# Shaping an antibody interface on ribosomal protein bS6

The target is bS6, a small ribosomal subunit protein from the Patescibacteria group, and the binder is an antibody Fv. Every structure and change in binding here comes from computation, not experiment.

Target sequence: MSIYEFALVLREEAGKSEAELKKIAAEIVSKVKGKITSINSLGLKQLSYPVKKALKGWVLFMEIEAEGSEMKSLDRNLKINDQVLRNLIIKKE

Starting design: VH: EVQLVESGGGLVKPGGSLKLSCAASGFEITDRSLSWVRQTPEKRLELVAHIQAFVSTTYYPDTVKGRFTISRDNAKNTLYLQMSSLKSEDTAMYYCTRLTLFAFRQDYWGQGTTLTVSS VL: DIVMTQSHKFMSTSVGDRVSITCKASQDVRSYLAWYQQRPGQSPKLLIYSASSRYTGVPDRFTGSGSGTDFTFTISSVQAEDLAVYYCQQYRGFLGTFGGGTKLEIK

Co-folded model of the target and the binder:
């Protein structure tokens, strides 16, 4: 188990509240047997650039606990999820 | 390898303007939050500008609000600090810094560029 | 703004001694507290984050403790290369604030 920093940008239509978006993030992390240890939501924000034609997105930053062997699966799961605009996963040093 | 290289410092008269640059390499500048931190001659550290990862949101302390503007040019992978209405108390070493993705602490610092505001 | 106070501007010690540097926040910052080392002529470097976690490559002699408003940075056995100014920083929000620094002098 290692700690990762995880940024997630979701489409405006992915949910209607920060609580709902936090639940979606928890579900994504749990699918790879991970756990969110801390979460900071910025809410719905204007993006620096249009991403997949979206001008806004829900922006979440997290610390997660997960096995390093699951990071490829997490990355794959995020890429096929049409509600995900951007993601970034960095091992905490 | 992550590198942050500041440039553009110099001597400016009170009321003047100056633009600092920070060339970043080893990461995409839009993917990380970034800040300018200055160190006064008295060795005090002050964060003077913050720009968030992924979004256009910026923050400034009251000491520089309305006078300083942080921005980035994604094509050049470069961070900027536009300073105007400069005062003698703005005299400092200015560091370009990268923040951790979660909980905004500085994980990389440039070597700094010096601004002197003097008549 | 959250004011970070380091009560000692200077501390003098000897190689092998244990030294502790304190930092106090004007408001609760939970564990969002970092310690930086700035050696002469160098930029600050991150040593401790989350109040007590060592950054990668930081020797075991450097430790941090505390939460809320009261924090301590300890060097268990001072080495000659530990001559530096040590800064605490709260980063609970987007505009993190720094303590005034504590210069550690080695006899």
């Amino acid at each position: 188990m290692s700690i990762y920093e995880f940024a997630l940008v979701l489409r405006e239509e992915a949910g209607k509240s920060e609580a709902e978006l936090k639940k979606i993030a928890a579900e994504i992390v749990s699918k790879v047997k991970g756990k969110i240890t801390s979460i900071n939501s910025l809410g719905l924000k204007q993006l620096s650039y249009p991403v997949k034609k979206a001008l806004k997105g829900w922006v979440l930053f997290m610390e997660i606990e997960a096995e390093g062997s699951e990071m490829k699966s997490l990355d794959r799961n995020l890429k096929i999820n049409d509600q995900v605009l951007r993601n970034l996963i960095i091992k905490k040093e | 390898e992550v590198q942050l290289v500041e440039s553009g410092g110099g001597l400016v008269k009170p009321g003047g303007s100056l633009k600092l640059s920070c060339a970043a390499s080893g990461f995409e500048i839009t993917d990380r939050s970034l800040s300018w931190v200055r160190q006064t001659p008295e060795k005090r550290l002050e964060l003077v500008a913050h720009i968030q990862a992924f979004v256009s949101t910026t923050y400034y302390p009251d000491t520089v609000k309305g006078r300083f503007t942080i921005s980035r040019d994604n094509a050049k992978n470069t961070l900027y600090l536009q300073m105007s209405s400069l005062k003698s108390e703005d005299t400092a070493m200015y560091y370009c810094t990268r923040l951790t993705l979660f909980a905004f602490r500085q994980d990389y610092w440039g070597q700094g560029t010096t601004l002197t505001v003097s008549s | 703004d959250i004011v970070m106070t380091q009560s000692h501007k200077f501390m003098s010690t000897s190689v092998g001694d244990r030294v502790s540097i304190t930092c106090k926040a004007s408001q609760d910052v939970r564990s969002y507290l970092a310690w930086y080392q700035q050696r002469p002529g160098q930029s600050p470097k991150l040593l401790i984050y989350s109040a007590s976690s060592r950054y990668t490559g930081v020797p075991d002699r450097f430790t941090g403790s505390g939460s809320g408003t009261d924090f301590t940075f300890t060097i268990s056995s001072v080495q000659a290369e530990d001559l530096a100014v040590y800064y605490c920083q709260q980063y609970r929000g987007f505009l993190g604030t720094f303590g005034g620094g504590t210069k550690l002098e080695i006899k």

Numbering runs sequentially along each chain, and residues marked heavy or light belong to the antibody.

The starting design lies across the target's strands. Heavy F54, in CDR-H2, and heavy L101 and F102, in CDR-H3, gather around target F61. Heavy D31 forms a salt bridge with target R86, while the light chain meets target K92 and E93. Each candidate is built on, and compared with, the best design so far, called the reference.

## The light-chain edge

Light Y49, a framework residue, rests against target K92 and hydrogen-bonds to the backbone of E93. Does light Y49R reduce the binder's hold?

Prediction: No, the hold becomes firmer. Arginine keeps both interactions and also lies against target E93. That acidic neighbor may offset the repulsion from K92. This candidate becomes the reference.

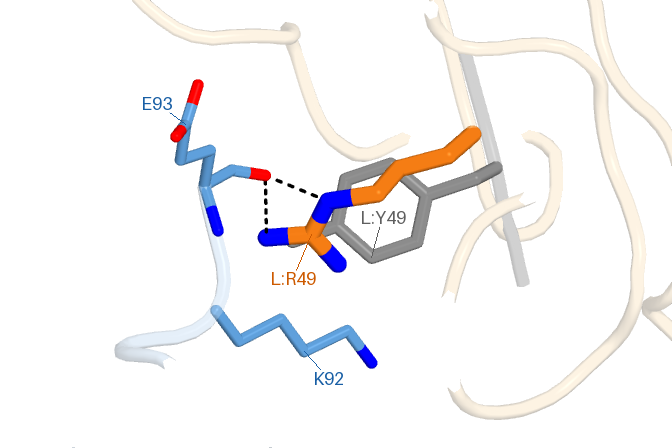
Light Y49R beside target K92 and E93, with the old side chain gray, the new one orange and target residues blue. In every panel, a dashed line is a polar contact in that particular model; some don't hold up in repeat predictions, and the text doesn't count them.

## The heavy-chain loops around target F61

Heavy F54 nestles against target A7, V9, F61 and R86, and its backbone hydrogen-bonds to S48. Would heavy F54N be a gain or a loss for binding?

Prediction: A large loss. Asparagine still reaches target V9 and S48 and hydrogen-bonds to R86, but leaves A7 and F61. A small polar group is probably poor cover for this greasy patch.

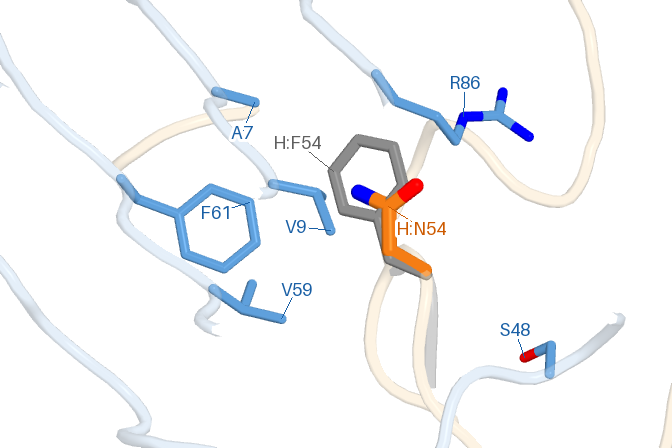
Heavy F54N with target A7, V9, S48, F61 and R86.

In the reference, heavy T30 of CDR-H1 hydrogen-bonds to target R86, and heavy L101 sits among target E5, F6, A7, F61, L88 and I90. Is a candidate with heavy T30S and L101P a tighter or a looser binder?

Prediction: Much looser. Serine rests on target Y49 instead, proline retains only E5 and I90, and heavy R72 loses its hydrogen bond to target S48. Lost hydrophobic packing is a plausible cause, though the substitutions are not separated.

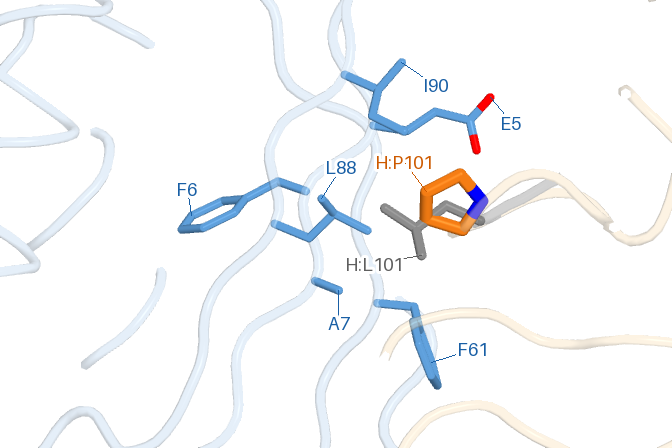
Heavy L101P with target E5, F6, A7, F61, L88 and I90.

Heavy S56, in CDR-H2, only grazes target Q46 and S48. Is heavy S56I deleterious when paired with L101Y, at the leucine beside target L88 and I90?

Prediction: Yes, strongly deleterious. Isoleucine gains packing and a backbone hydrogen bond with target Q46, while tyrosine keeps the leucine's partners except F6. The contacts do not explain so large a drop.

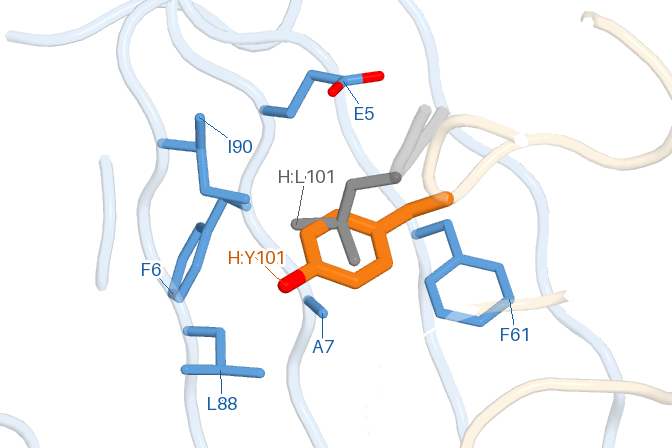
Heavy L101Y with target E5, F6, A7, F61, L88 and I90.

Heavy F102 spreads over target E5, S38, I39, F61, M62 and E63, across F61 from heavy F54. Could heavy F54L and F102I together cost the binder some grip?

Prediction: Yes, the grip loosens greatly. Leucine trades the ring's packing partners for target L88, and isoleucine falls short of S38 and I39. The backbone hydrogen bonds at both positions survive, suggesting that side-chain fit is the trouble.

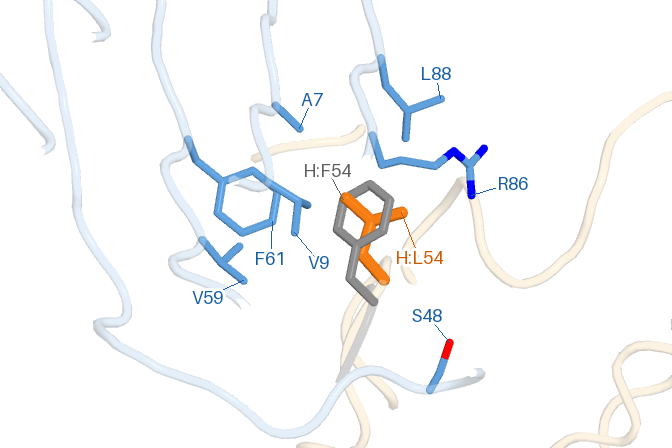
Heavy F54L with target A7, V9, F61, R86 and L88.

Heavy T100, in CDR-H3, just brushes target E5. Would heavy T100D hurt how the binder sticks?

Prediction: Yes, it should hurt badly. Aspartate puts a negative charge close to that glutamate. Repulsion is the likely reason, particularly as the same loop hydrogen-bonds to target E5.

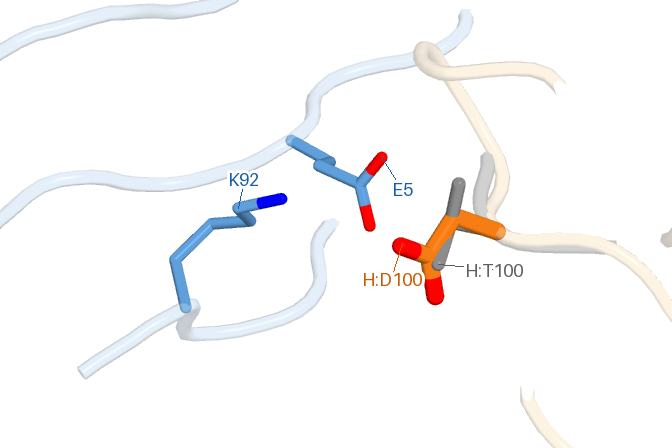
Heavy T100D with target E5 and K92.

The rings of heavy F54 and F102 both lean on target F61. Does combining heavy F54A and F102A reduce the hold?

Prediction: Yes, the hold is greatly reduced. Both positions keep their backbone hydrogen bonds, but their packing shrinks to heavy A102 against target E5 and M62. New backbone bonds nearby apparently cannot replace the buried surface.

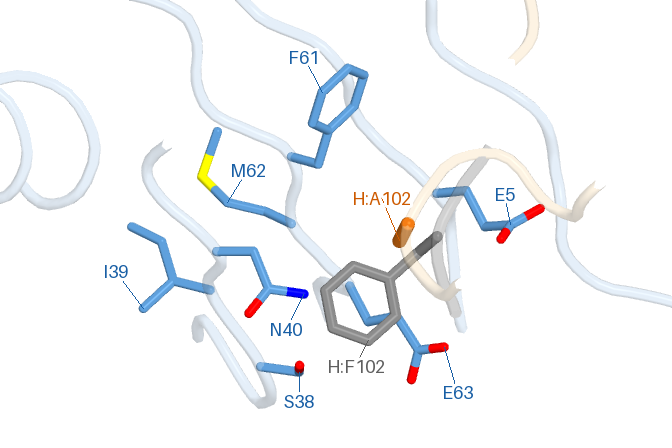
Heavy F102A with target E5, S38, I39, F61, M62 and E63.

Heavy F102 reaches from target E5 across to S38 and I39. Would heavy F102I alone be a gain or a loss?

Prediction: A loss. Isoleucine keeps the backbone hydrogen bond but lies only against target E5 and F61. A short, branched side chain seems unable to span what the flat ring covers.

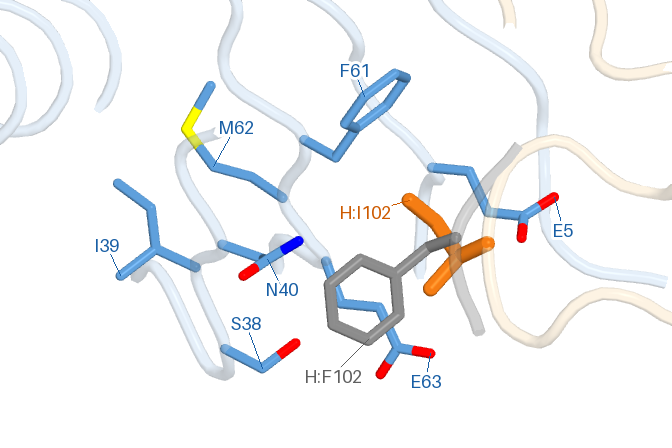
Heavy F102I with target E5, S38, I39, F61, M62 and E63.

Heavy F54 links target A7, V9 and F61 with R86. Is heavy F54L alone a tighter or a looser binder than the reference?

Prediction: Far looser. Leucine stays bonded to target S48 but packs only against R86, and heavy Q52 and A53 slip off target L42 and F61, respectively. Being hydrophobic is evidently not enough here.

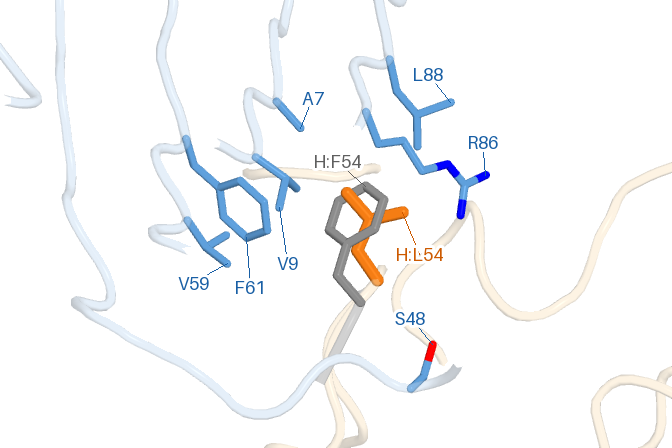
Heavy F54L with target A7, V9, S48, F61 and R86.

Heavy L101 occupies a mostly nonpolar site bordered by target A7, F61, L88 and I90, with E5 alongside. Is heavy L101K deleterious?

Prediction: Yes, severely. The model cannot place this binder with confidence, so its contacts are unknown. Burying a charge there probably costs more than pairing with target E5 could repay.

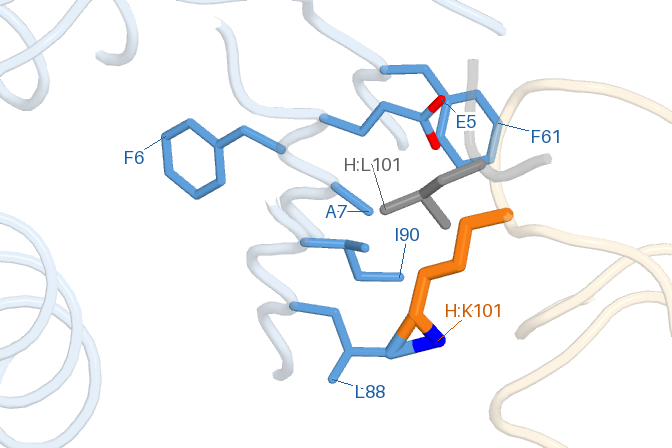
Heavy L101K with target E5, A7, F61, L88 and I90.

Heavy D31 and F54 both engage target R86, by salt bridge and by packing. Could heavy D31G with F54W cost some grip?

Prediction: Yes, the grip loosens sharply. Glycine gives up the salt bridge and only skims target L88. Tryptophan keeps target V9 and R86 but misses A7 and F61. Either change could be responsible.

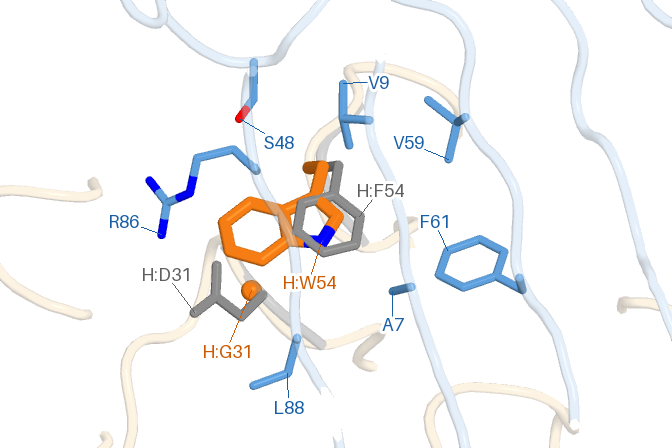
Heavy F54W and D31G with target A7, V9, F61, R86 and L88.

## The rim of the interface

Heavy T30 hydrogen-bonds to target R86, and light R54, in CDR-L2, has only glancing contact with target E93. Would heavy T30S with light R54A hurt binding?

Prediction: No, likely no real effect. Serine settles on target Y49, alanine makes no lasting contact, and heavy R72 again loses target S48. These peripheral contacts seem dispensable. The reference stays unchanged.

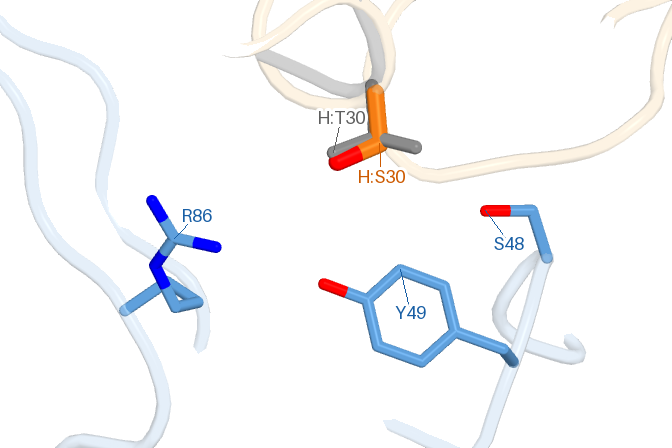
Heavy T30S with target S48, Y49 and R86.

Heavy F104, in CDR-H3, scarcely meets target N40, while light Y55, in CDR-L2, lies against target E93. Does heavy F104L with light Y55L reduce the hold?

Prediction: No, the hold becomes firmer. Heavy L104 has no consistent target contact, light L55 only brushes target E93, and light T56 comes away from it. The contacts do not explain the gain, and neither substitution can be credited alone. Both join light Y49R in the reference.

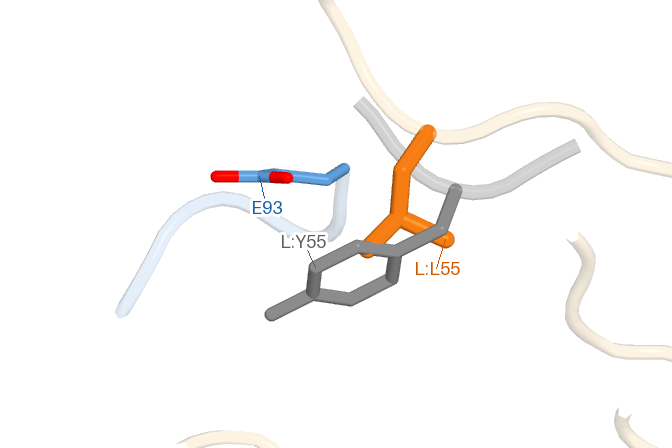
Light Y55L with target E93.

## Around target E5, L88 and I90

Heavy R32, in CDR-H1, grazes target L88 and I90, and heavy A103, in CDR-H3, makes a backbone hydrogen bond to target E5. Would heavy R32H with A103V be a gain or a loss?

Prediction: A large loss. Histidine just reaches target I90, valine loses the hydrogen bond, and heavy F102 stops packing against target E5. A shifted CDR-H3 could explain this, though either substitution might contribute.

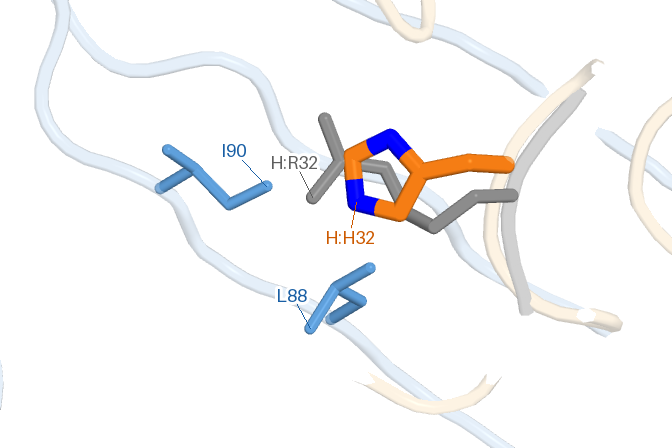
Heavy R32H with target L88 and I90.

Heavy L101 now rests on target E5, A7, L88 and I90, and light R49 meets target K92 and the E93 backbone. Is heavy L101F with the reversion light R49Y tighter or looser?

Prediction: Much looser. Phenylalanine adds target F61 and swaps packing on E5 for a backbone hydrogen bond. Tyrosine touches target K92 and E93 without hydrogen-bonding. The reversion undoes an earlier gain and the ring may fit awkwardly, but their shares are unknown.

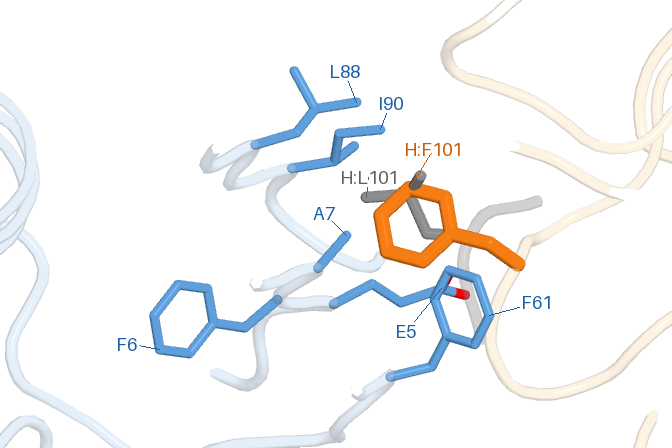
Heavy L101F with target E5, A7, F61, L88 and I90.

## What bS6 wants from a binder

The best design carries light Y49R, light Y55L and heavy F104L. It is predicted to bind far better than the start, with a confidently modelled interface.

Final design: VH: EVQLVESGGGLVKPGGSLKLSCAASGFEITDRSLSWVRQTPEKRLELVAHIQAFVSTTYYPDTVKGRFTISRDNAKNTLYLQMSSLKSEDTAMYYCTRLTLFALRQDYWGQGTTLTVSS VL: DIVMTQSHKFMSTSVGDRVSITCKASQDVRSYLAWYQQRPGQSPKLLIRSASSRLTGVPDRFTGSGSGTDFTFTISSVQAEDLAVYYCQQYRGFLGTFGGGTKLEIK

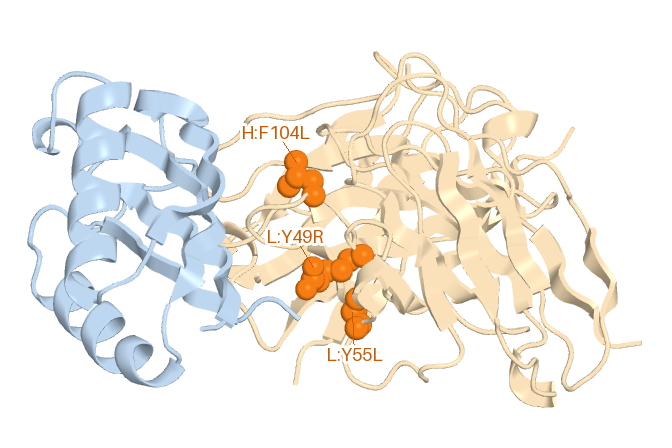
The whole final complex, with the target pale blue, the binder pale orange and side chains that differ from the start as orange spheres.

The predictions favor a hydrophobic core of specific shape: phenylalanine at heavy 54 over target A7, V9 and F61, leucine at heavy 101 against target L88 and I90, and phenylalanine at heavy 102 reaching target S38 and I39. Backbone hydrogen bonds to target S48 and E5 frame this core. The heavy D31 salt bridge and the small heavy A103 look worth keeping, though neither is tested alone.

At the rim, the predictions favor arginine at light 49, near target E93, and leucines at light 55 and heavy 104 as a pair. They argue against smaller or polar replacements for the core phenylalanines, a positive charge at heavy 101 and an acid beside target E5. No candidate with a bulkier core ring is predicted to help, although each also carries another substitution.